Scientist: How does the starting minibinder sit on its target, an ACT domain-containing protein from the Asgard group?

The target is: MHRRREAISVAGLTKGMIADVKKQQQIRLPDELFNNPNLEGMKAAMVIYFENSGEIRLIPMMRDGGARVRLEVEKVNPALMQTMTRLFKQHDLKVLFTTGFCYEQNRCIYEVYFAADSLEKKEKDIRDTISEIPGLYNSEFEILTIGAEW

The starting design is: MRYKALEMLFKILMELQEKAKELRWEMYIAEEGDIAIVIIEFIVKKKGATIYLLVDIETGKIVGSEIVPGDNLDEEEKEVVREVEEFIERLRQ

Structure prediction before any mutation:
Amino acid sequence: MHRRREAISVAGLTKGMIADVKKQQQIRLPDELFNNPNLEGMKAAMVIYFENSGEIRLIPMMRDGGARVRLEVEKVNPALMQTMTRLFKQHDLKVLFTTGFCYEQNRCIYEVYFAADSLEKKEKDIRDTISEIPGLYNSEFEILTIGAEW
Amino acid sequence: MRYKALEMLFKILMELQEKAKELRWEMYIAEEGDIAIVIIEFIVKKKGATIYLLVDIETGKIVGSEIVPGDNLDEEEKEVVREVEEFIERLRQ
């Protein structure tokens, strides 16, 4: 009995491809992908390049806006946790991916990628709230615009 | 409710950052997903362990966990890994 694949698929096995990017640095995603029920409503893909491994991740987005926050701090502390949690709850920010590292108990780098609707209307409050976190060595907030070059 | 998974991650990082020389993590949540997949690597001195977690994004609770110790840990490293295992188990209730 043969396994049958339909437009409404169940999670499980992977699908793969090898794209030719030599001349145009483009990857065409198969049209069938956009009919997959798991990706219904996909409007864009957030592209994340992992500098240490060279991996590229595409994360489907169902919202029009996305952003990246990068925080450098001595340690993750309760004020940072409370502020970030409150900010994400207050503005309905959808965490898609977060990563970071801590070294020698004196330096942590924390990065969060998230999606949101009406992000430009929220930008000032997000920046102001982040700037109030005590103990930051540095902070970056970058709105990721669909179609914008790096 | 994704902020609850973020809150759980922070709680774990605050505990681990005091026990380890190095700490690295990733957390992934599909936009339509209900589970966050968390991977945390820590080094006590030269070696440590990797923690794999599944976190329910609605509640922020750990619904799956595995800790894989490194090879040939010394006694201090083994003790810290055991302390981390106990900590994760307490969070799971």

Colleague: All structures and outcomes here are computed predictions, untested by experiment. The binder's first strand, K21 to I29, pairs backbone to backbone with target residues L96 to E104. Its first helix lays Y3, L6, F10 and M14 on a largely hydrophobic target surface including V76, M81 and F88. In a binder loop, E31 forms a salt bridge with target R63. Each mutant builds on the working design, the best so far, and is compared with it.

Scientist: What do the binder substitutions Y3Q, M14D, E22M and R24I do?

Colleague: They are predicted to diminish binding greatly. M14 rests against target V76, N77, P78 and M81, whereas aspartate only grazes V76. Q3 loses target K89, and the salt bridge from binder E18 to target K75 disappears. A short, charged side chain probably suits that greasy patch poorly, though M14D is not isolated.

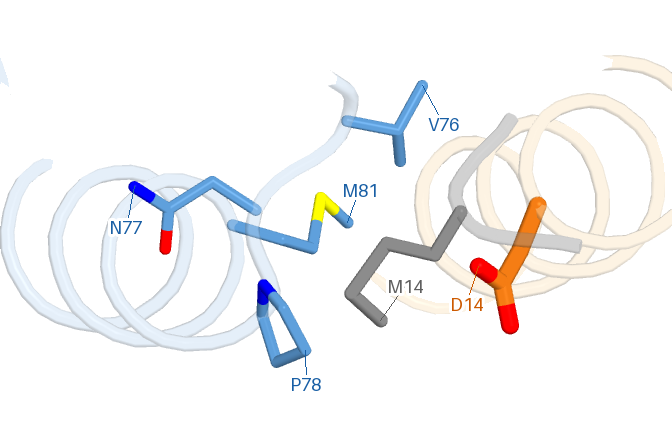
M14D beside target V76, N77, P78 and M81, with the old side chain gray, the new one orange and target residues blue. The close-ups each come from a single predicted structure, whose polar contacts are dashed; the description keeps to bonds found in a majority of the models.

Scientist: How about Y3L with F10E?

Colleague: Predicted binding is essentially unchanged. F10 touches target V76, L80, M81, M84 and Y110. Glutamate keeps only M81 and Y110, but its hydrogen bond to Y110 may compensate. L3 trades target T85 for F88.

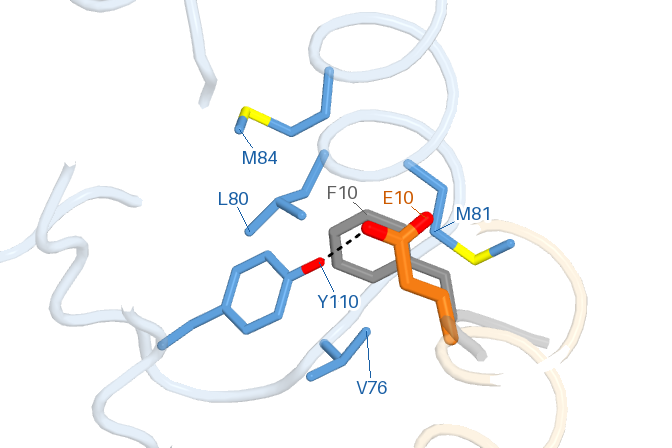
F10E among target V76, L80, M81, M84 and Y110.

Scientist: And F10V, L13M, K21R and E26Q?

Colleague: This mutant is predicted to bind more weakly. V10 reaches only target M81, which binder M14 now loses, while the other substituted positions keep their contacts. Valine offers neither the ring's reach nor a polar group for target Y110, which may contribute.

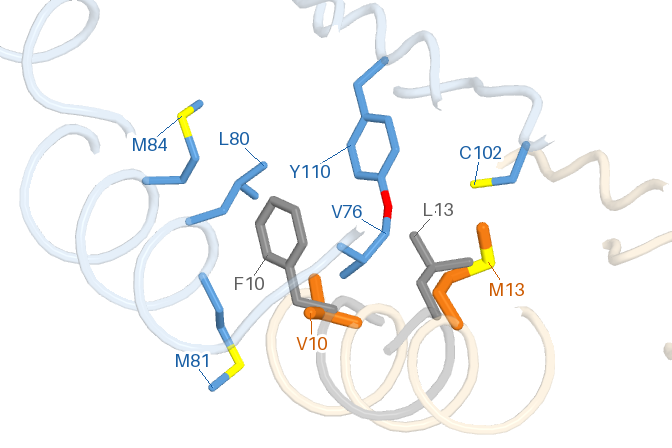
F10V and L13M near target V76, M81 and Y110.

Scientist: What if F10V comes with Y3F, Y28S and E31D?

Colleague: That set is also predicted to diminish binding. V10 again holds only target M81. The shorter D31 still touches target M62 but loses the hydrogen bond to its backbone and the R63 salt bridge. A new hydrogen bond from S28 to target R57 apparently cannot offset the losses.

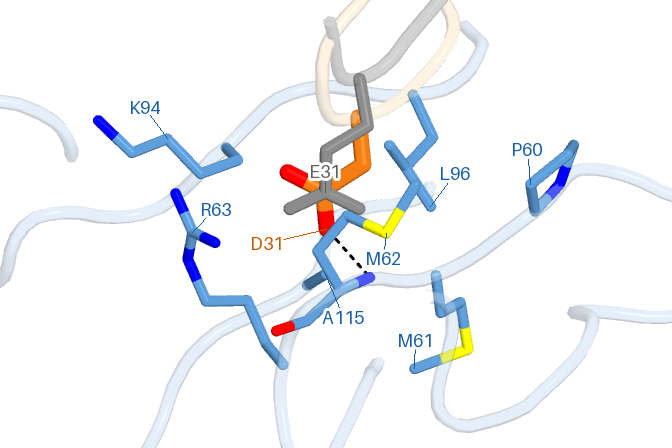
E31D beside target M61, M62, R63 and L96.

Scientist: What happens with L13M and R24K?

Colleague: Binding is predicted to stay about level. L13 only brushes target V76, while M13 settles against target Y110. K24 loosens the arginine's contact with target F101, so the changes may be minor or may cancel.

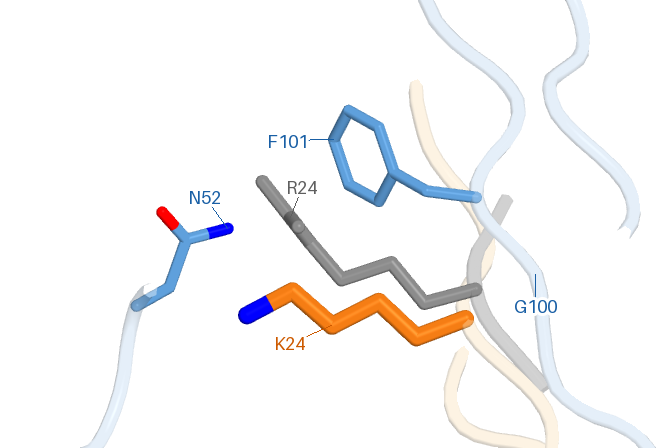
R24K near target N52, G100 and F101.

Scientist: And L9R, L23F, R24V and Y28E?

Colleague: The mutant is predicted to bind about as tightly. F23 keeps the backbone pairing with target C102, and V24 still meets target F101. E28 gains a salt bridge to target R57, perhaps balancing the one binder E18 loses with target K75.

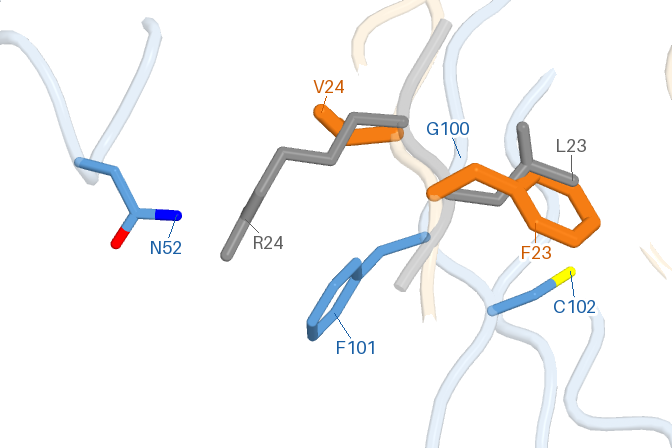
L23F and R24V beside target G100, F101 and C102.

Scientist: What about L6K, L13E, E18Y and E31Q?

Colleague: It is predicted to bind far more weakly. No reliable pose emerges, so the new contacts are unknown. Plausibly, charged lysine is a poor replacement for leucine against target F88, and removing the acidic partners of target K75 and R63 adds to the cost.

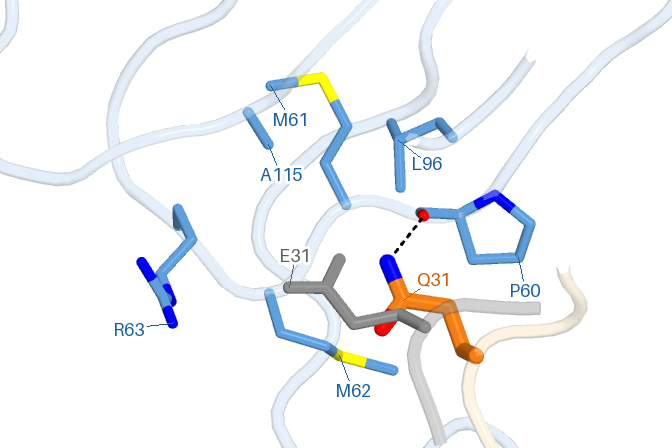
E31Q with target M61, M62, R63 and L96.

Scientist: How do A20T and E31T fare?

Colleague: They leave predicted binding much the same. T31 gives up the salt bridge to target R63 but still touches M62 and hydrogen-bonds to the P60 backbone. The backbone of T20 bonds to target Q105. That salt bridge therefore looks dispensable.

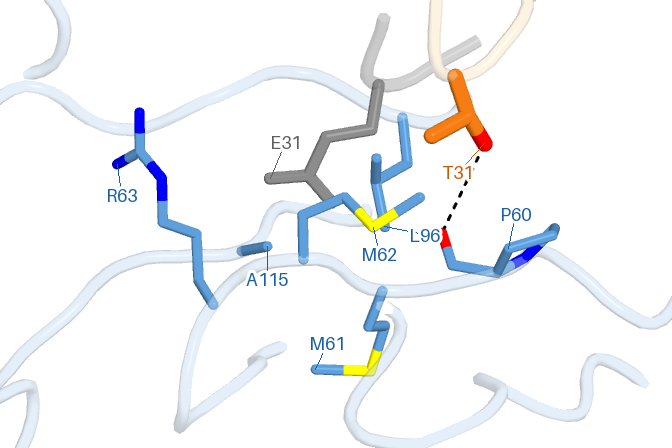
E31T beside target P60, M62 and R63.

Scientist: And Y3P, E22W, L23R and R24P?

Colleague: Together they are predicted to diminish binding sharply, and the binder cannot be placed with confidence. The original strand residues lie along target F101, C102 and Y103. Proline lacks an amide hydrogen and restricts the backbone, so it may distort this strand, and perhaps the helix at position 3.

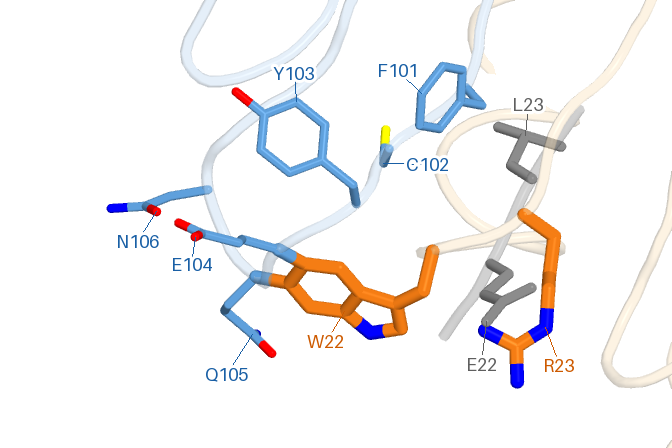
E22W and L23R with target F101, C102, Y103 and E104.

Scientist: What comes of L6M, M27Q, I29N and I35D?

Colleague: These are predicted to boost binding, and the mutant becomes the working design. Where L6 meets only target F88, the longer, flexible methionine also reaches M84 and V95. N29 keeps its strand pairing and adds a hydrogen bond to the target V95 backbone, while binder R2 loses its own. Q27 stays paired with target T98, and D35 makes no lasting target contact. Fuller packing may help, but no single substitution can take the credit.

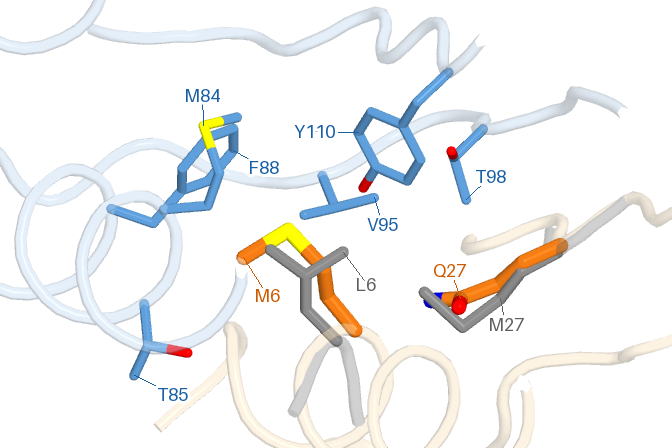
L6M and M27Q among target M84, F88, V95 and T98.

Scientist: From there, what do M6I and L13A do?

Colleague: Little change in binding is predicted. I6 keeps target F88 and V95 and exchanges M84 for T98, while even the small A13 touches target V76. Both positions seem to allow some variety among aliphatic side chains.

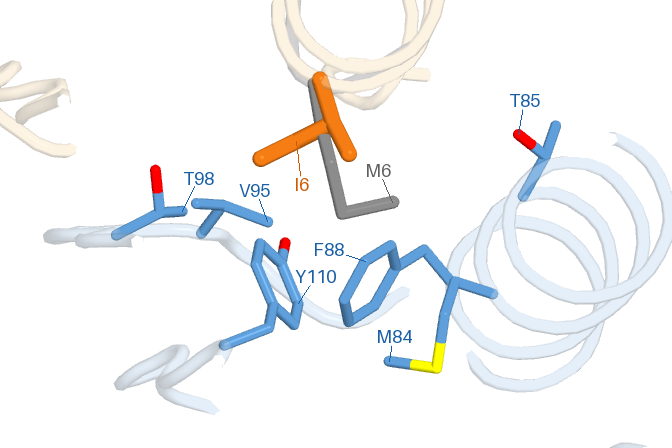
M6I among target M84, F88, V95 and T98.

Scientist: And F10N with E32R?

Colleague: Predicted binding holds roughly steady. Like glutamate earlier, N10 sacrifices much of the ring's packing but touches target M81 and hydrogen-bonds to Y110. R32 adds contact with target N38 and a bond to the E40 backbone, which could also compensate.

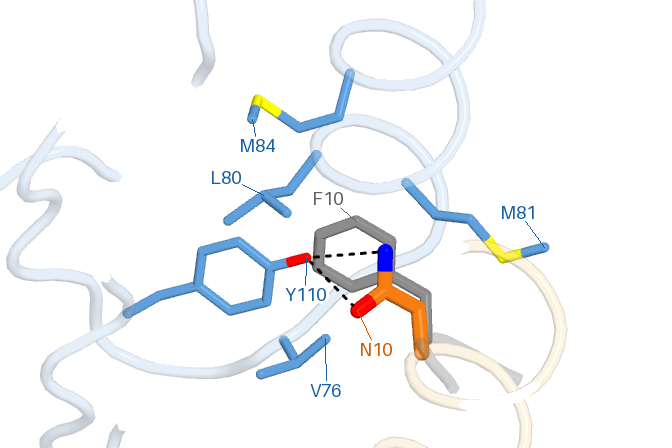
F10N among target V76, L80, M81, M84 and Y110.

Scientist: How about M6F, E7Y, F10Y and E32D?

Colleague: This mutant is predicted to bind much more weakly. F6 loses target M84 but gains T98, Y110 and V112. Y10 loses target V76 but hydrogen-bonds to Y110, and D32 nearly leaves target M62. The contacts do not explain so large a drop, though the bulkier aromatics might crowd the helix face.

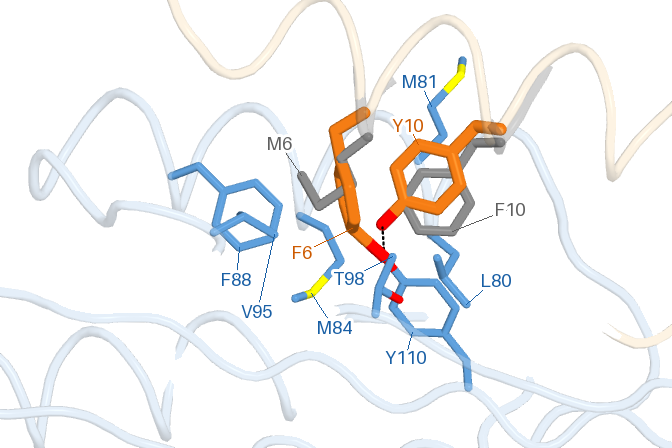
F10Y and M6F near target M81, M84, F88 and Y110.

Scientist: What of L9M, R24H, Q27R and D56E?

Colleague: They are predicted to make little difference to binding. H24 still lies against target F101. R27 keeps the pairing with target T98 and picks up V95, which binder M6 and N29 cease to pack against. Neither M9 nor E56 steadily touches the target.

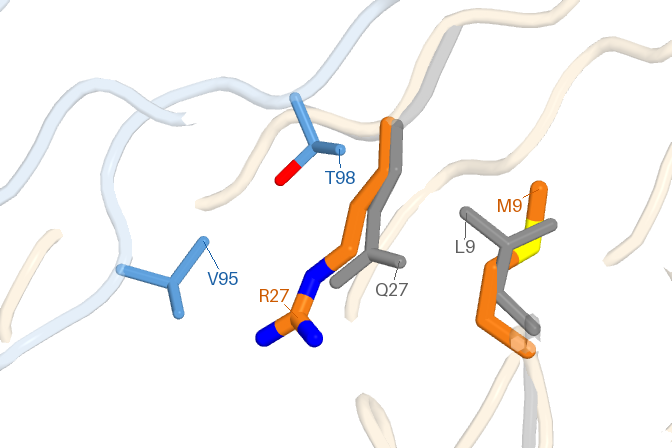
Q27R and L9M with target V95 and T98.

Scientist: And W25F with F42M?

Colleague: The mutant is predicted to bind more tightly, so both substitutions join the working design. F25 preserves tryptophan's backbone bonds to target T99 and G100 and its packing with F101 and Y110, but touches T98 instead of C102. The smaller ring may fit better there. Position 42 has no steady target contact, although an indirect effect remains possible.

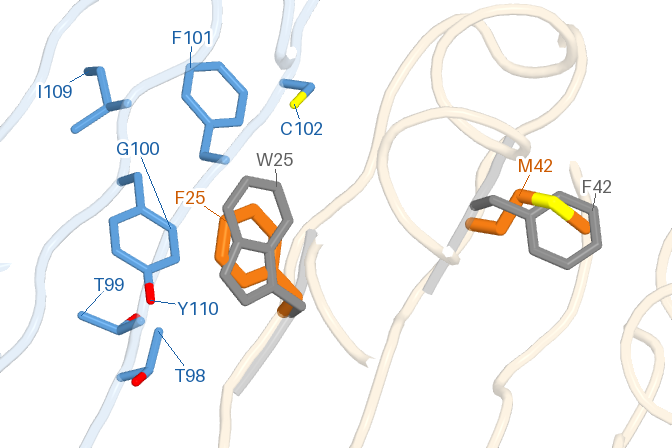
W25F and F42M with target T98, G100, F101, C102 and Y110.

Scientist: What do L23Q and E26D do?

Colleague: They are predicted to diminish binding severely, and the pose changes. L23 normally pairs with the target C102 backbone, while E26 lies on target F97 and forms a salt bridge with R57. Now D26 pairs with C102 instead, suggesting that the strand slips out of register. Either substitution could be responsible.

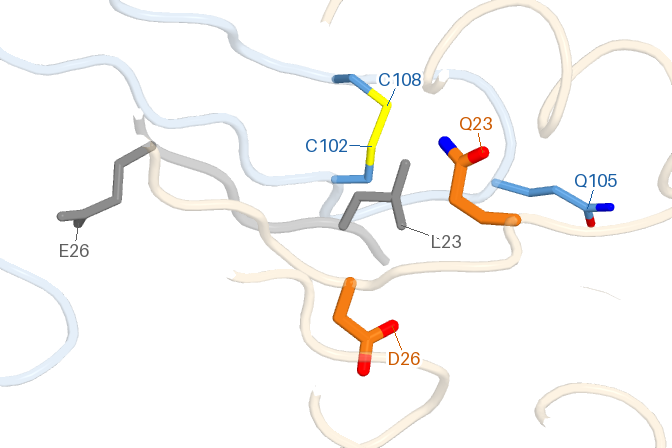
L23Q and E26D near target C102, Q105 and C108, with the old binder laid onto the new pose.

Scientist: And R24Y with Q27F?

Colleague: That mutant is predicted to bind more weakly. Y24 trades packing against target F101 for a hydrogen bond to T99, and binder F25 loses F101 too. F27 adds packing with target V95 and T98. Losing hold of F101 may outweigh the gains, but the substitutions' effects cannot be separated.

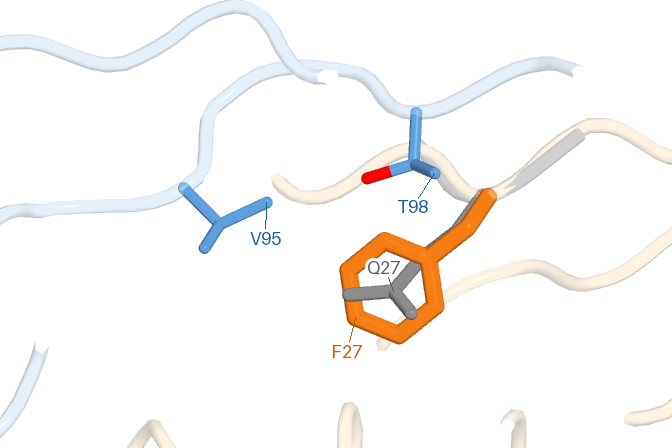
Q27F beside target V95 and T98.

Scientist: Which design is best overall?

Colleague: The one carrying L6M, M27Q, I29N and I35D plus W25F and F42M. It is predicted to bind far more tightly than the starting design, with a confidently modelled interface.

Its sequence is: MRYKAMEMLFKILMELQEKAKELRFEQYNAEEGDDAIVIIEMIVKKKGATIYLLVDIETGKIVGSEIVPGDNLDEEEKEVVREVEEFIERLRQ

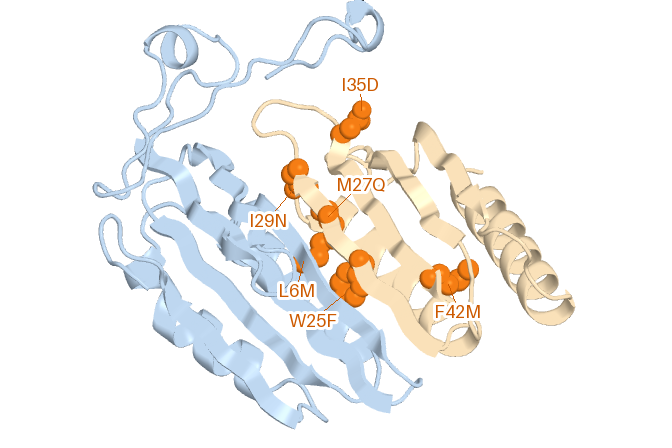
The final complex, with the target pale blue, the binder pale orange and side chains that differ from the start as orange spheres.

Scientist: So what does this target want from a binder?

Colleague: The predictions favor a strand held in register along target L96 to E104, beside a helix covering the hydrophobic surface around target V76, M81 and F88. On the binder strand, they favor phenylalanine at 25, a hydrophobic residue at 23, glutamate at 26 near target R57, and asparagine at 29 for the target's backbone. On the helix, they favor methionine or isoleucine at 6 and methionine at 14. Position 10 suits phenylalanine, though glutamate or asparagine bonding to target Y110 appears tolerated. Binder positions 13 and 31 allow some variety.

They disfavor combinations that put charge at binder positions 6 or 14, valine at 10, several added aromatics on the helix or proline in the strand, as well as the pairs L23Q with E26D and R24Y with Q27F. Because the substitutions come in groups, each single-position preference remains an inference.